A binder to RhuM, from the Parcubacteria group, faced a mixed chemical problem. The site's helices, strands and loops presented hydrophobic side chains beside acidic ones, and covering such a surface meant burying carbon without stranding charges away from water.

The target sequence was: MNKMKKNKIIIYQSSSGAIELRGDVKNETIWATQAQIAEAFDVNVRTINEHIKNIFKTDELLEKATIRKFRIVQSEGNRKIERDINHYNLDMILSVGYRVNSKKATLSLI

The starting nanobody was: QVQLQESGGGLVQAGGSLRLSCAASGSTGSLRGAGWYRQAPGKEREFVAGIYLFDFTLYADSVKGRFTISRDNAKNTVYLQMNSLKPEDTAVYYCAVITGPRGGLGYSEAGKYDYWGQGTQVTVSS

In silico complex, binder last:
């Protein structure tokens, strides 16, 4: 296991372009925002949010074990700002994937 | 309802290479990840490599830089390319897959995987 600073960037090619996902080998997971999950599965962010809420409501996954905040630099006009944005781990991505019934949510290699 | 068939094992000299294949059949639309495990005589089964959504990969430290996991979506097949083989790599190699959500377990833990193949023998001679 490498040092904590080694969050590997995973480039996923979606139909709308490349998505940069945070790989986390130490914790054996990926971290993605709701917007990234929505883009990867080609569904509306609102749908992703509703599935996440239902997954927590039914205790399928525990919120504390599933969410982490990461700082993201965003452009606002001619300035760059940093915001802490919720990211969801691979267990959540998989659980949402089963609910959206999308071929992109399936590991189609198998 | 998923069947897994490993192939590509055999006898190879140290320093050589082998490529293992794991072909999945049945209700494969539920697959969300695949991994390789190995078990040497008298030892516990250990994680070797895994591939998951978005081609996220994990490797055991003992195989990093020598083994590569990959997939072919058209063939429902996962591969393990094994280079620079050592006698310590001698084991039965098992393919395993994830079909359901399983919070609370790490992806290198055997309990994460729902279906297992019967294994293929790899023997590395010195």
């Amino acid at each position: 296991m490498n040092k904590m600073k080694k969050n590997k960037i995973i480039i996923y090619q979606s139909s709308s372009g490349a998505i940069e996902l945070r790989g986390d080998v130490k914790n054996e997971t990926i971290w993605a925002t709701q917007a990234q999950i929505a883009e990867a599965f080609d569904v509306n962010v609102r749908t992703i949010n509703e599935h996440i809420k239902n997954i927590f409501k039914t205790d399928e996954l525990l919120e504390k074990a599933t969410i982490r905040k990461f700082r993201i630099v965003q452009s606002e006009g001619n300035r760059k700002i940093e915001r802490d944005i919720n990211h969801y781990n691979l267990d959540m991505i998989l659980s949402v994937g089963y609910r959206v019934n999308s071929k992109k949510a399936t590991l189609s290699l198998i | 309802q998923v069947q897994l068939q490993e192939s590509g094992g055999g006898l190879v000299q140290a320093g050589g290479s082998l490529r293992l294949s794991c072909a999945a059949s049945g209700s494969t639309g539920s697959l969300r990840g695949a991994g390789w495990y190995r078990q040497a005589p008298g030892k516990e089964r250990e994680f070797v490599a895994g591939i998951y959504l978005f081609d996220f990969t994990l490797y055991a430290d003992s195989v990093k830089g020598r083994f590569t996991i990959s997939r072919d979506n058209a063939k429902n097949t996962v591969y393990l390319q094994m280079n620079s083989l050592k006698p310590e790599d001698t084991a039965v190699y098992y393919c395993a897959v994830i079909t359901g959500p399983r919070g609370g377990l790490g992806y290198s833990e055997a309990g994460k995987y729902d279906y297992w193949g019967q294994g293929t023998q790899v023997t590395v001679s010195s």

All structures and binding effects described here were computed, not measured. Numbering ran sequentially along each chain, and each trial mutated the best binder so far, called the incumbent.

At the start, the binder's CDR1 lay against target Leu94, Tyr98 and Ile110. CDR2 reached across the target's strands and Leu90, while CDR3 met target Glu28, Asp91 and Tyr98.

In the first trial, the Gly29→Tyr, Tyr52→Phe and Ser108→Trp variant's predicted grip was far looser than before. Binder Gly29 had made no steady contact, Tyr52 had touched target Leu90, and Ser108 had hydrogen-bonded to target Glu28 through both backbone and side chain. No reliable pose emerged. Trading that small hydroxyl for a bulky indole was one plausible cause.

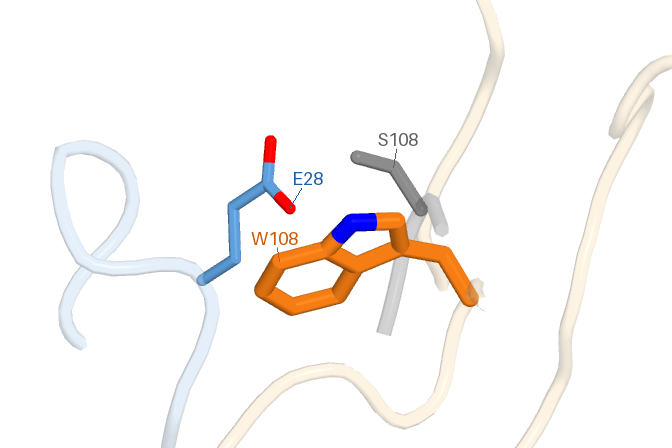
Ser108→Trp beside target Glu28, with the old side chain gray, the new one orange and the target blue. These views use one predicted model apiece and draw its polar contacts as dashes; a bond that most other predictions lack is treated as absent in the text.

With Tyr52→Ser and Gly100→Tyr, the binder was expected to bind far less tightly. It could not be placed with confidence. Serine removed the ring that had covered target Leu90, while tyrosine may have crowded the loop where the glycine backbone had bonded to target Tyr98.

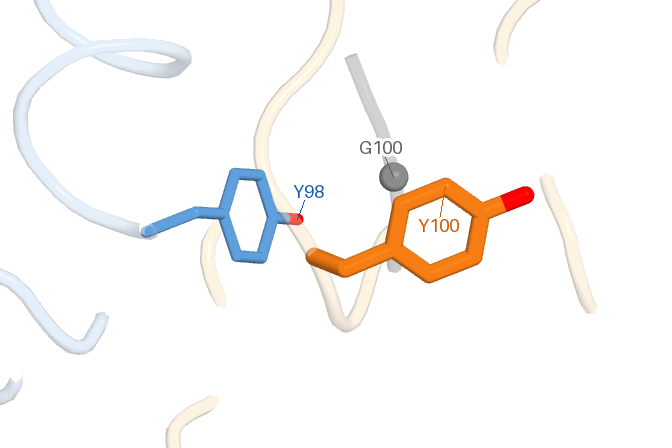
Gly100→Tyr near target Tyr98, with the variant laid onto the earlier pose.

Leu31→Phe with Leu58→Ser likely made a far looser binder than the incumbent. The first leucine had rested on target Ile110, the second on target Val25 and Glu28. One hydrophobic contact may have been overfilled and the other emptied, but there was no dependable pose to show it.

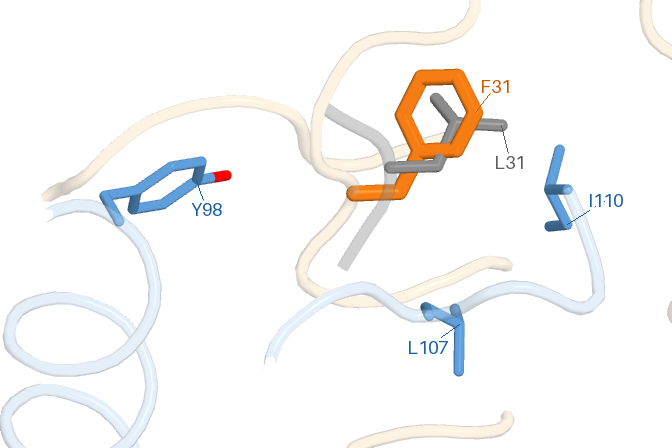
Leu31→Phe near target Tyr98 and Ile110, with the variant laid onto the earlier pose.

Next came Arg32→Tyr, Gly106→His and Lys112→His, which lowered the predicted affinity. Binder Tyr32 kept target Leu94 and Tyr98 and added target Thr106, and binder His106 settled against target Glu28. However, position 112 lost its salt bridge to target Asp91, and binder Ser30 its backbone bond to target Tyr98. These polar losses may have outweighed the added packing.

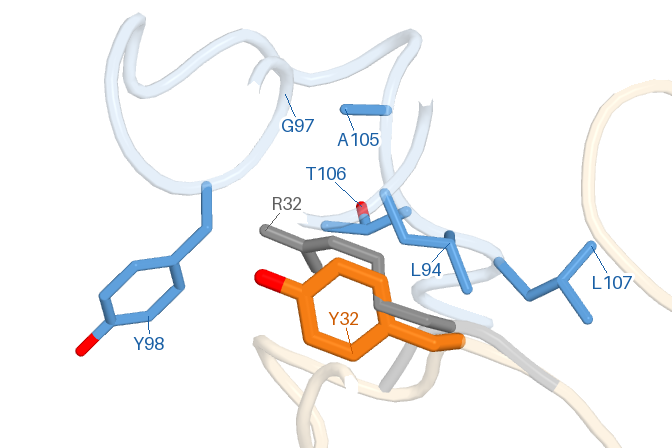
Arg32→Tyr among target Leu94, Tyr98 and Thr106.

As for Leu58→Ile and Tyr107→His, the modelled binder ended up binding far worse. Isoleucine, which branches closer to the backbone, no longer reached target Val25. Histidine still hydrogen-bonded to target Asp91 but lost both packing and a backbone bond with target Glu28. Both mutations therefore seemed to loosen the hold on the target's strand region.

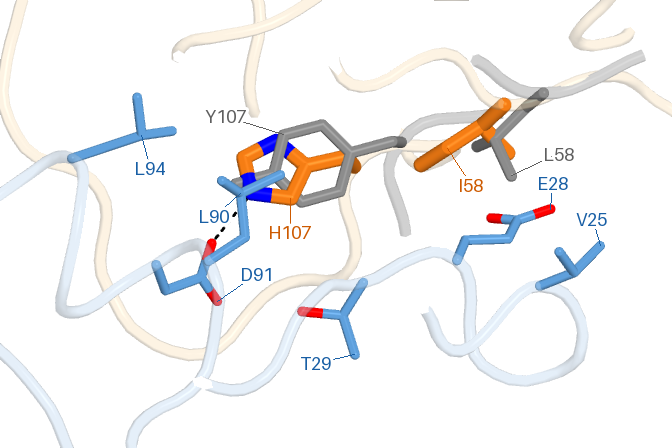
Tyr107→His and Leu58→Ile with target Val25, Glu28 and Asp91.

The Leu53→Ile and Leu58→Phe variant's computed grip was far looser. Binder Ile53 left target Leu90 for Phe41, Ile93 and Leu109, and binder Phe58 exchanged target Val25 for Thr29. Nearby, binder Phe56 lost target Val25 and Glu28. Both substitutes were hydrophobic, which suggested that shape mattered as well as greasiness.

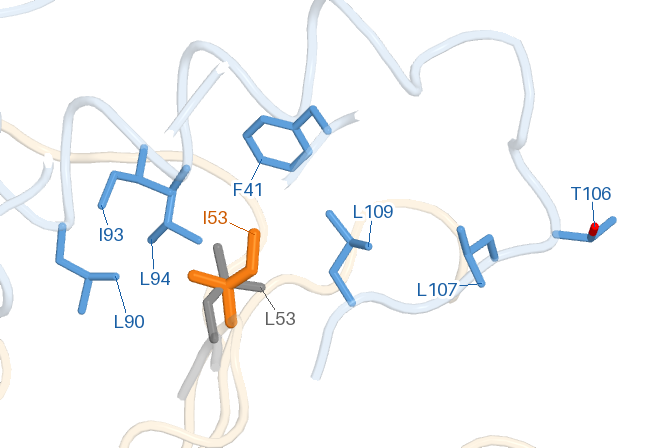
Leu53→Ile among target Phe41, Leu90, Ile93 and Leu94.

With Leu58→Val and Gly100→Asn, binding was expected to be far weaker. Binder Val58 and Phe56 both lost target Val25, and the backbone bonds from binder positions 30 and 100 to target Tyr98 disappeared. Valine was probably too short, and asparagine may have disfavored a backbone shape that glycine allowed.

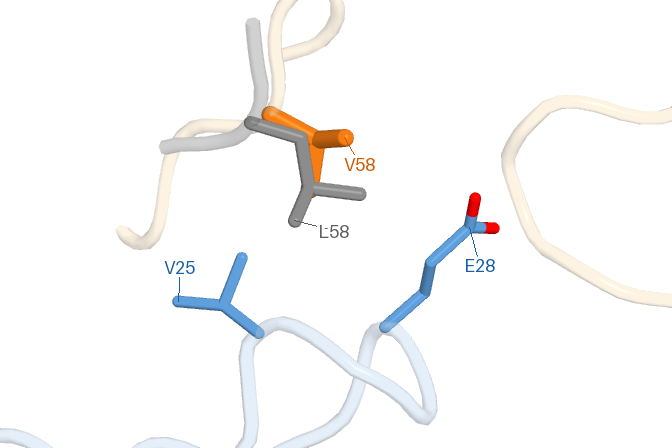
Leu58→Val beside target Val25 and Glu28.

Arg32→Leu, Phe54→Trp and Lys112→Leu likely made a much looser binder. No trustworthy pose was found. Binder Phe54 had occupied a pocket formed by target Tyr12, Leu21, Ala40 and Ile93, where tryptophan may not have fitted. Leucine at 112 also had no charge to pair with target Asp91.

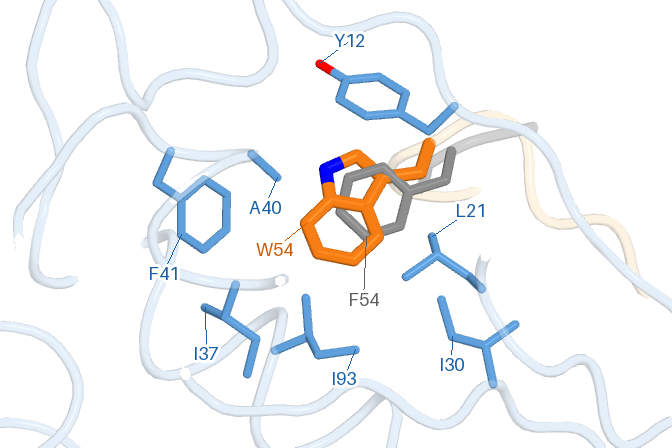
Phe54→Trp among target Tyr12, Leu21, Ala40 and Ile93.

The next trial combined Arg32→Ile, Phe56→Ile and Gly100→Arg, and predicted affinity fell steeply. Binder Phe56 had spanned target Ile10, Val25, Glu28, Thr29 and Ile30, of which isoleucine kept only the last. Binder Ile32 and Arg100 both lost target Tyr98. A compact branched side chain apparently could not cover the strands as a flat ring had.

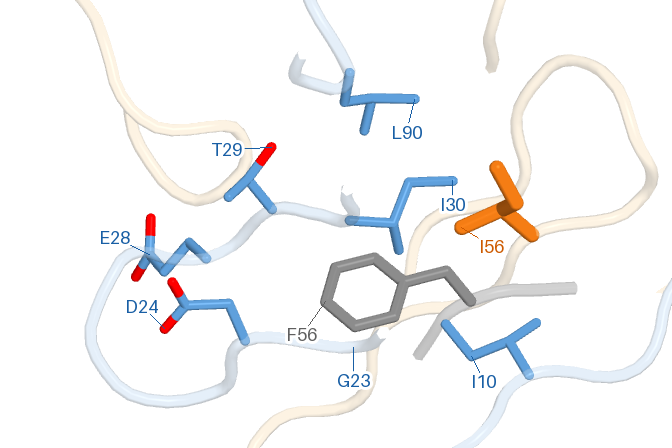
Phe56→Ile beside target Ile10, Glu28, Thr29 and Ile30.

As for Thr28→Tyr and Phe54→Leu, the binder was predicted to bind worse. It adopted a different pose, with Leu54 out of the pocket and against target Phe41, Leu94, Gly97 and Tyr98. Binder Thr28 had only grazed target Ile110, and tyrosine there found no steady partner. Which mutation moved the binder was unclear.

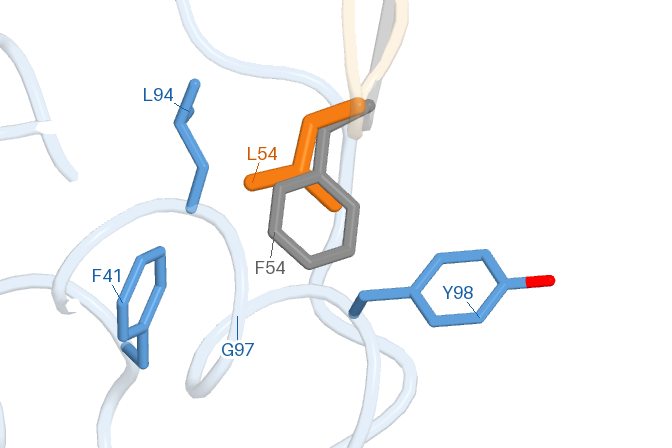
Phe54→Leu near target Phe41, Leu94 and Tyr98, with the old binder laid onto the new pose.

The Phe56→Gly and Pro101→Trp variant's modelled grip was far looser. In a changed pose, binder Trp101 lay against target Asp91, Leu94, Ser95 and Tyr98 and hydrogen-bonded to that serine, while binder Gly56 merely brushed target Leu62 and Lys64. Extra helix contact apparently did not repay the loss of the ring from the strands.

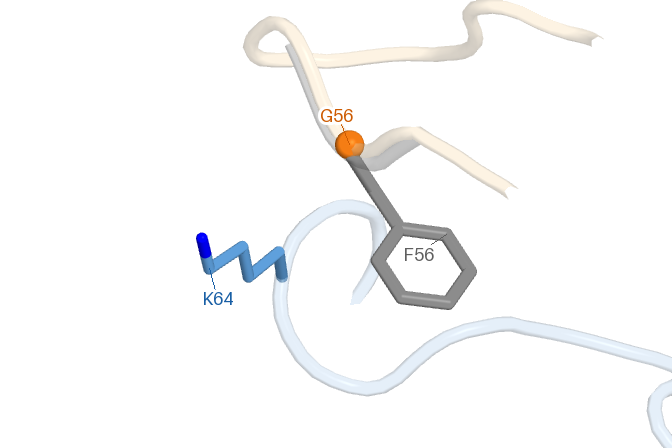
Phe56→Gly near target Lys64, with the old binder laid onto the new pose.

With Arg32→Phe and Phe56→His, the binder was expected to hold far less tightly. Its placement was uncertain. Histidine preserved a ring at 56, but a smaller, more polar one, probably ill suited to target Ile10, Val25 and Ile30. The effect of binder Phe32 could not be separated.

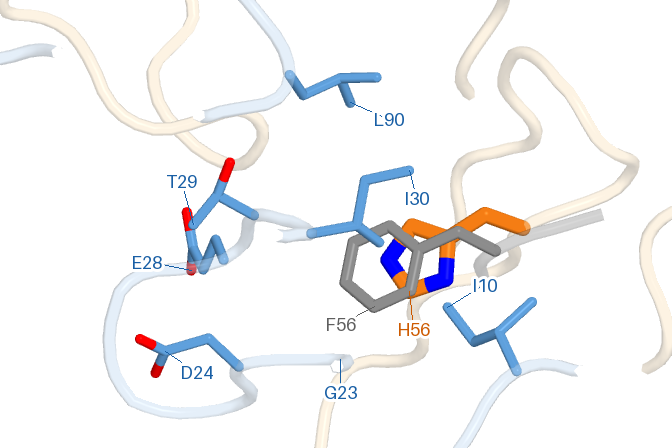
Phe56→His beside target Ile10, Glu28 and Ile30.

Arg32→Tyr, Phe54→Leu and Tyr107→Phe likely made a tighter binder, and this variant became the incumbent. Binder Tyr32 lay along the target helix at Leu94, Gly97 and Tyr98. Binder Leu54 stayed in the pocket, exchanging target Ala40 for Ile30. Binder Phe107 kept its backbone bond to target Glu28 and, lacking a hydroxyl, packed against target Asp91 instead of bonding to it. Binder Phe56 also gained target Leu90, and binder Pro101 gained target Leu94.

Better hydrophobic fit was a reasonable inference, but no single mutation could be credited. Arg32→Tyr and Phe54→Leu had each appeared in a losing trial, so their companions evidently mattered.

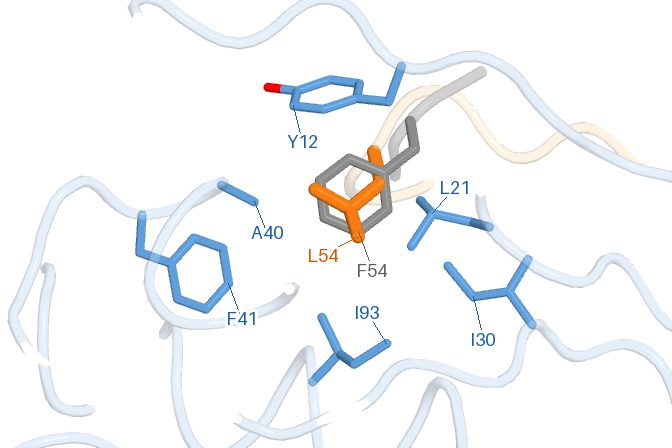
Phe54→Leu among target Tyr12, Leu21, Ile30 and Ile93.

Then came Tyr32→Ile, Pro101→Leu and Phe107→Tyr. Relative to the new incumbent, computed affinity was lowered. The restored hydroxyl bonded to target Asp91 again, but binder Ile32 lost target Gly97 and Tyr98, and binder Leu101 lost target Leu94 and Tyr98. Uncovering the helix probably cost more than the hydrogen bond returned.

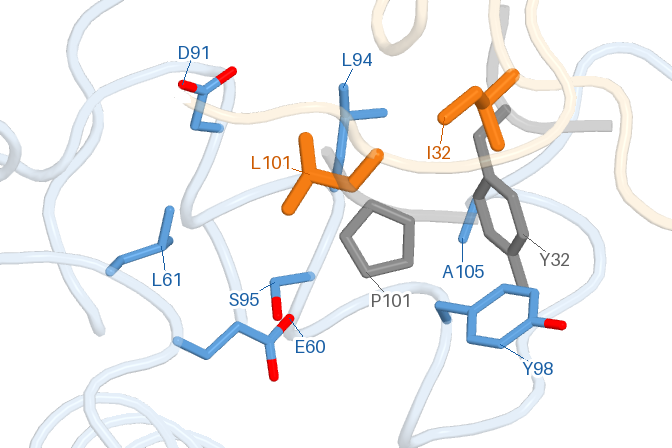
Tyr32→Ile and Pro101→Leu around target Leu94, Ser95 and Tyr98.

As for Tyr52→Phe and Gly111→Ala, the modelled binder ended up binding better, and both were carried forward. Binder Phe52 touched target Leu90 as tyrosine had, and position 111 still had no steady partner, so the contacts did not explain the gain. Shedding a hydroxyl may have eased burial, or alanine may have stiffened CDR3. The result also suggested that Tyr52→Phe had not been the main problem in the first trial.

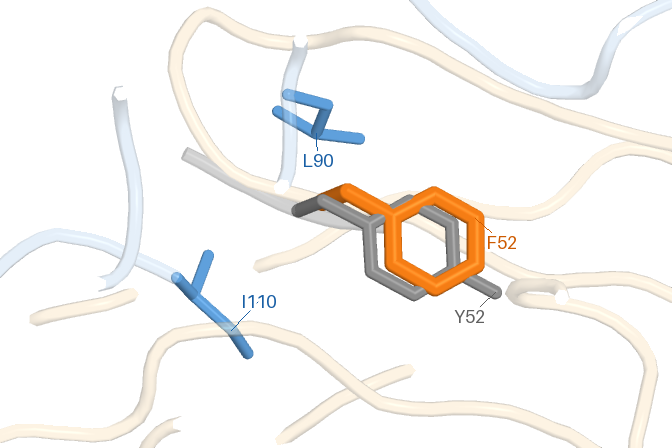
Tyr52→Phe with target Leu90 and Ile110.

The Tyr32→Arg, Phe52→Tyr and Leu54→Tyr variant's predicted grip was far looser than the incumbent's. The pose shifted, and binder Arg32 formed a salt bridge with target Glu60 while binder Tyr52 moved to target Leu94. Binder Tyr54 left the pocket for target Phe41, Gly97 and Ala105, and binder Phe56 lost target Ile10 and Val25. Since the pocket had accepted phenylalanine, the extra hydroxyl at 54 was a reasonable suspect.

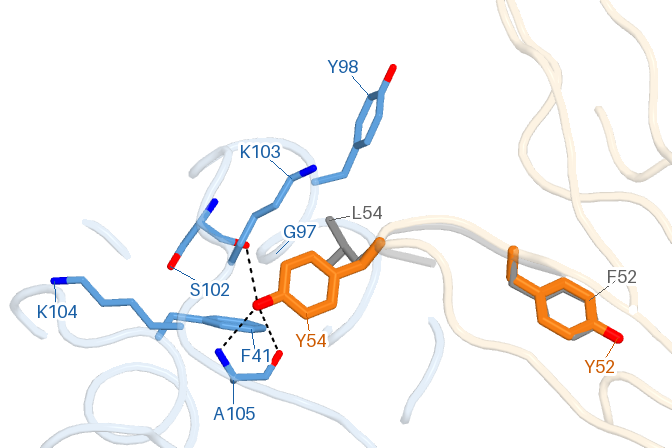
Leu54→Tyr and Phe52→Tyr with target Phe41, Gly97 and Ala105, the old binder laid onto the new pose.

With Phe52→Tyr, Leu54→Phe and Phe56→Ile, the binder was expected to bind much less tightly. No convincing pose remained. The first two mutations restored starting residues that had supported a pose, so suspicion fell mainly on removing the ring that bridged the target's strands and Leu90.

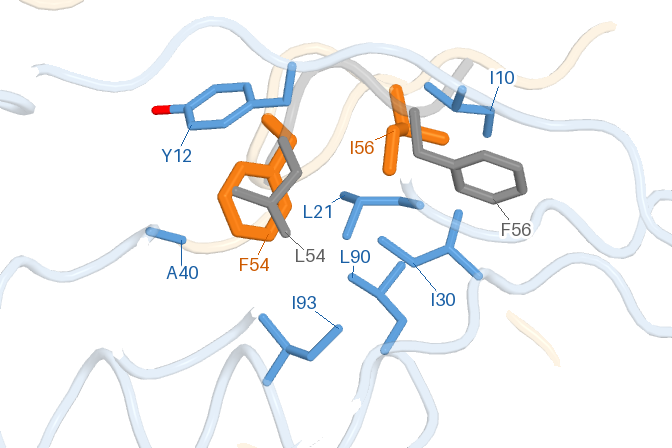
Leu54→Phe and Phe56→Ile among target Ile10, Tyr12, Ile30 and Leu90.

Tyr32→Gln with Pro101→Ile likely made a looser binder. Binder Gln32 retained only target Leu94, while binder Ile101 touched target Glu60 and Ser95 but gave up Leu94 and Tyr98. Binder Phe56 and Leu58 also lost target Val25. Once again, leaving target Tyr98 uncovered was a plausible cost.

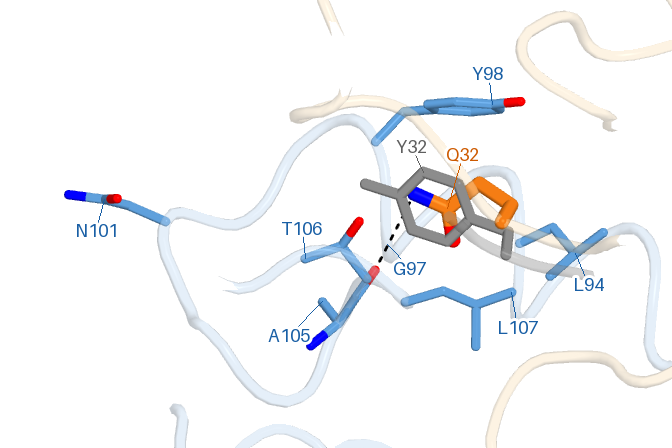
Tyr32→Gln beside target Leu94, Gly97 and Tyr98.

The best design overall carried Arg32→Tyr, Tyr52→Phe, Phe54→Leu, Tyr107→Phe and Gly111→Ala. It was predicted to bind better than the starting nanobody, with a confidently modelled interface.

Its sequence was: QVQLQESGGGLVQAGGSLRLSCAASGSTGSLYGAGWYRQAPGKEREFVAGIFLLDFTLYADSVKGRFTISRDNAKNTVYLQMNSLKPEDTAVYYCAVITGPRGGLGFSEAAKYDYWGQGTQVTVSS

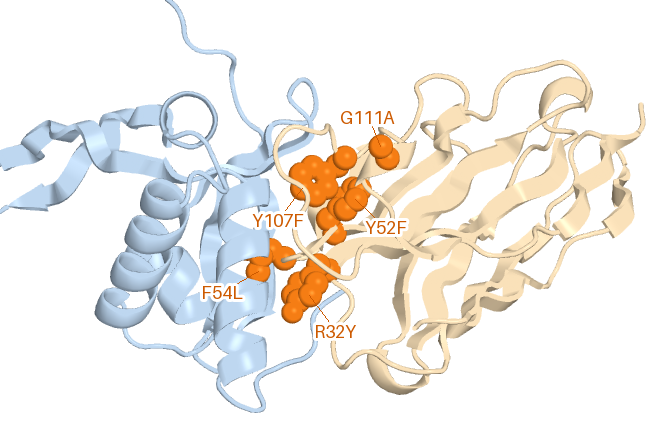
The final complex, with the target pale blue, the binder pale orange and the side chains that differ from the start as orange spheres.

The predictions favored a closely fitted hydrophobic face, although mutations always came in groups and each preference was therefore an inference. On the strand side, they favored binder Phe56 as a broad nonpolar ring, Leu58 to reach target Val25, and a moderate hydrophobe such as Leu54 in the pocket by target Tyr12. Along the helix, they favored binder Tyr32 and Pro101 over target Leu94 and Tyr98, binder Leu53 beside target Ile93, and binder Phe52 and Phe107 on target Leu90. Binder Leu31 stayed against target Ile110, and the polar anchors persisted: binder Ser108 and the backbone of 107 bonded to target Glu28, and binder Lys112 paired with target Asp91.

The predictions disfavored binders that replaced Phe56, Leu58, Gly100 or Pro101, put tryptophan or tyrosine at 54, or removed those polar anchors. New contacts rarely made up for uncovering the target's strands or its Tyr98.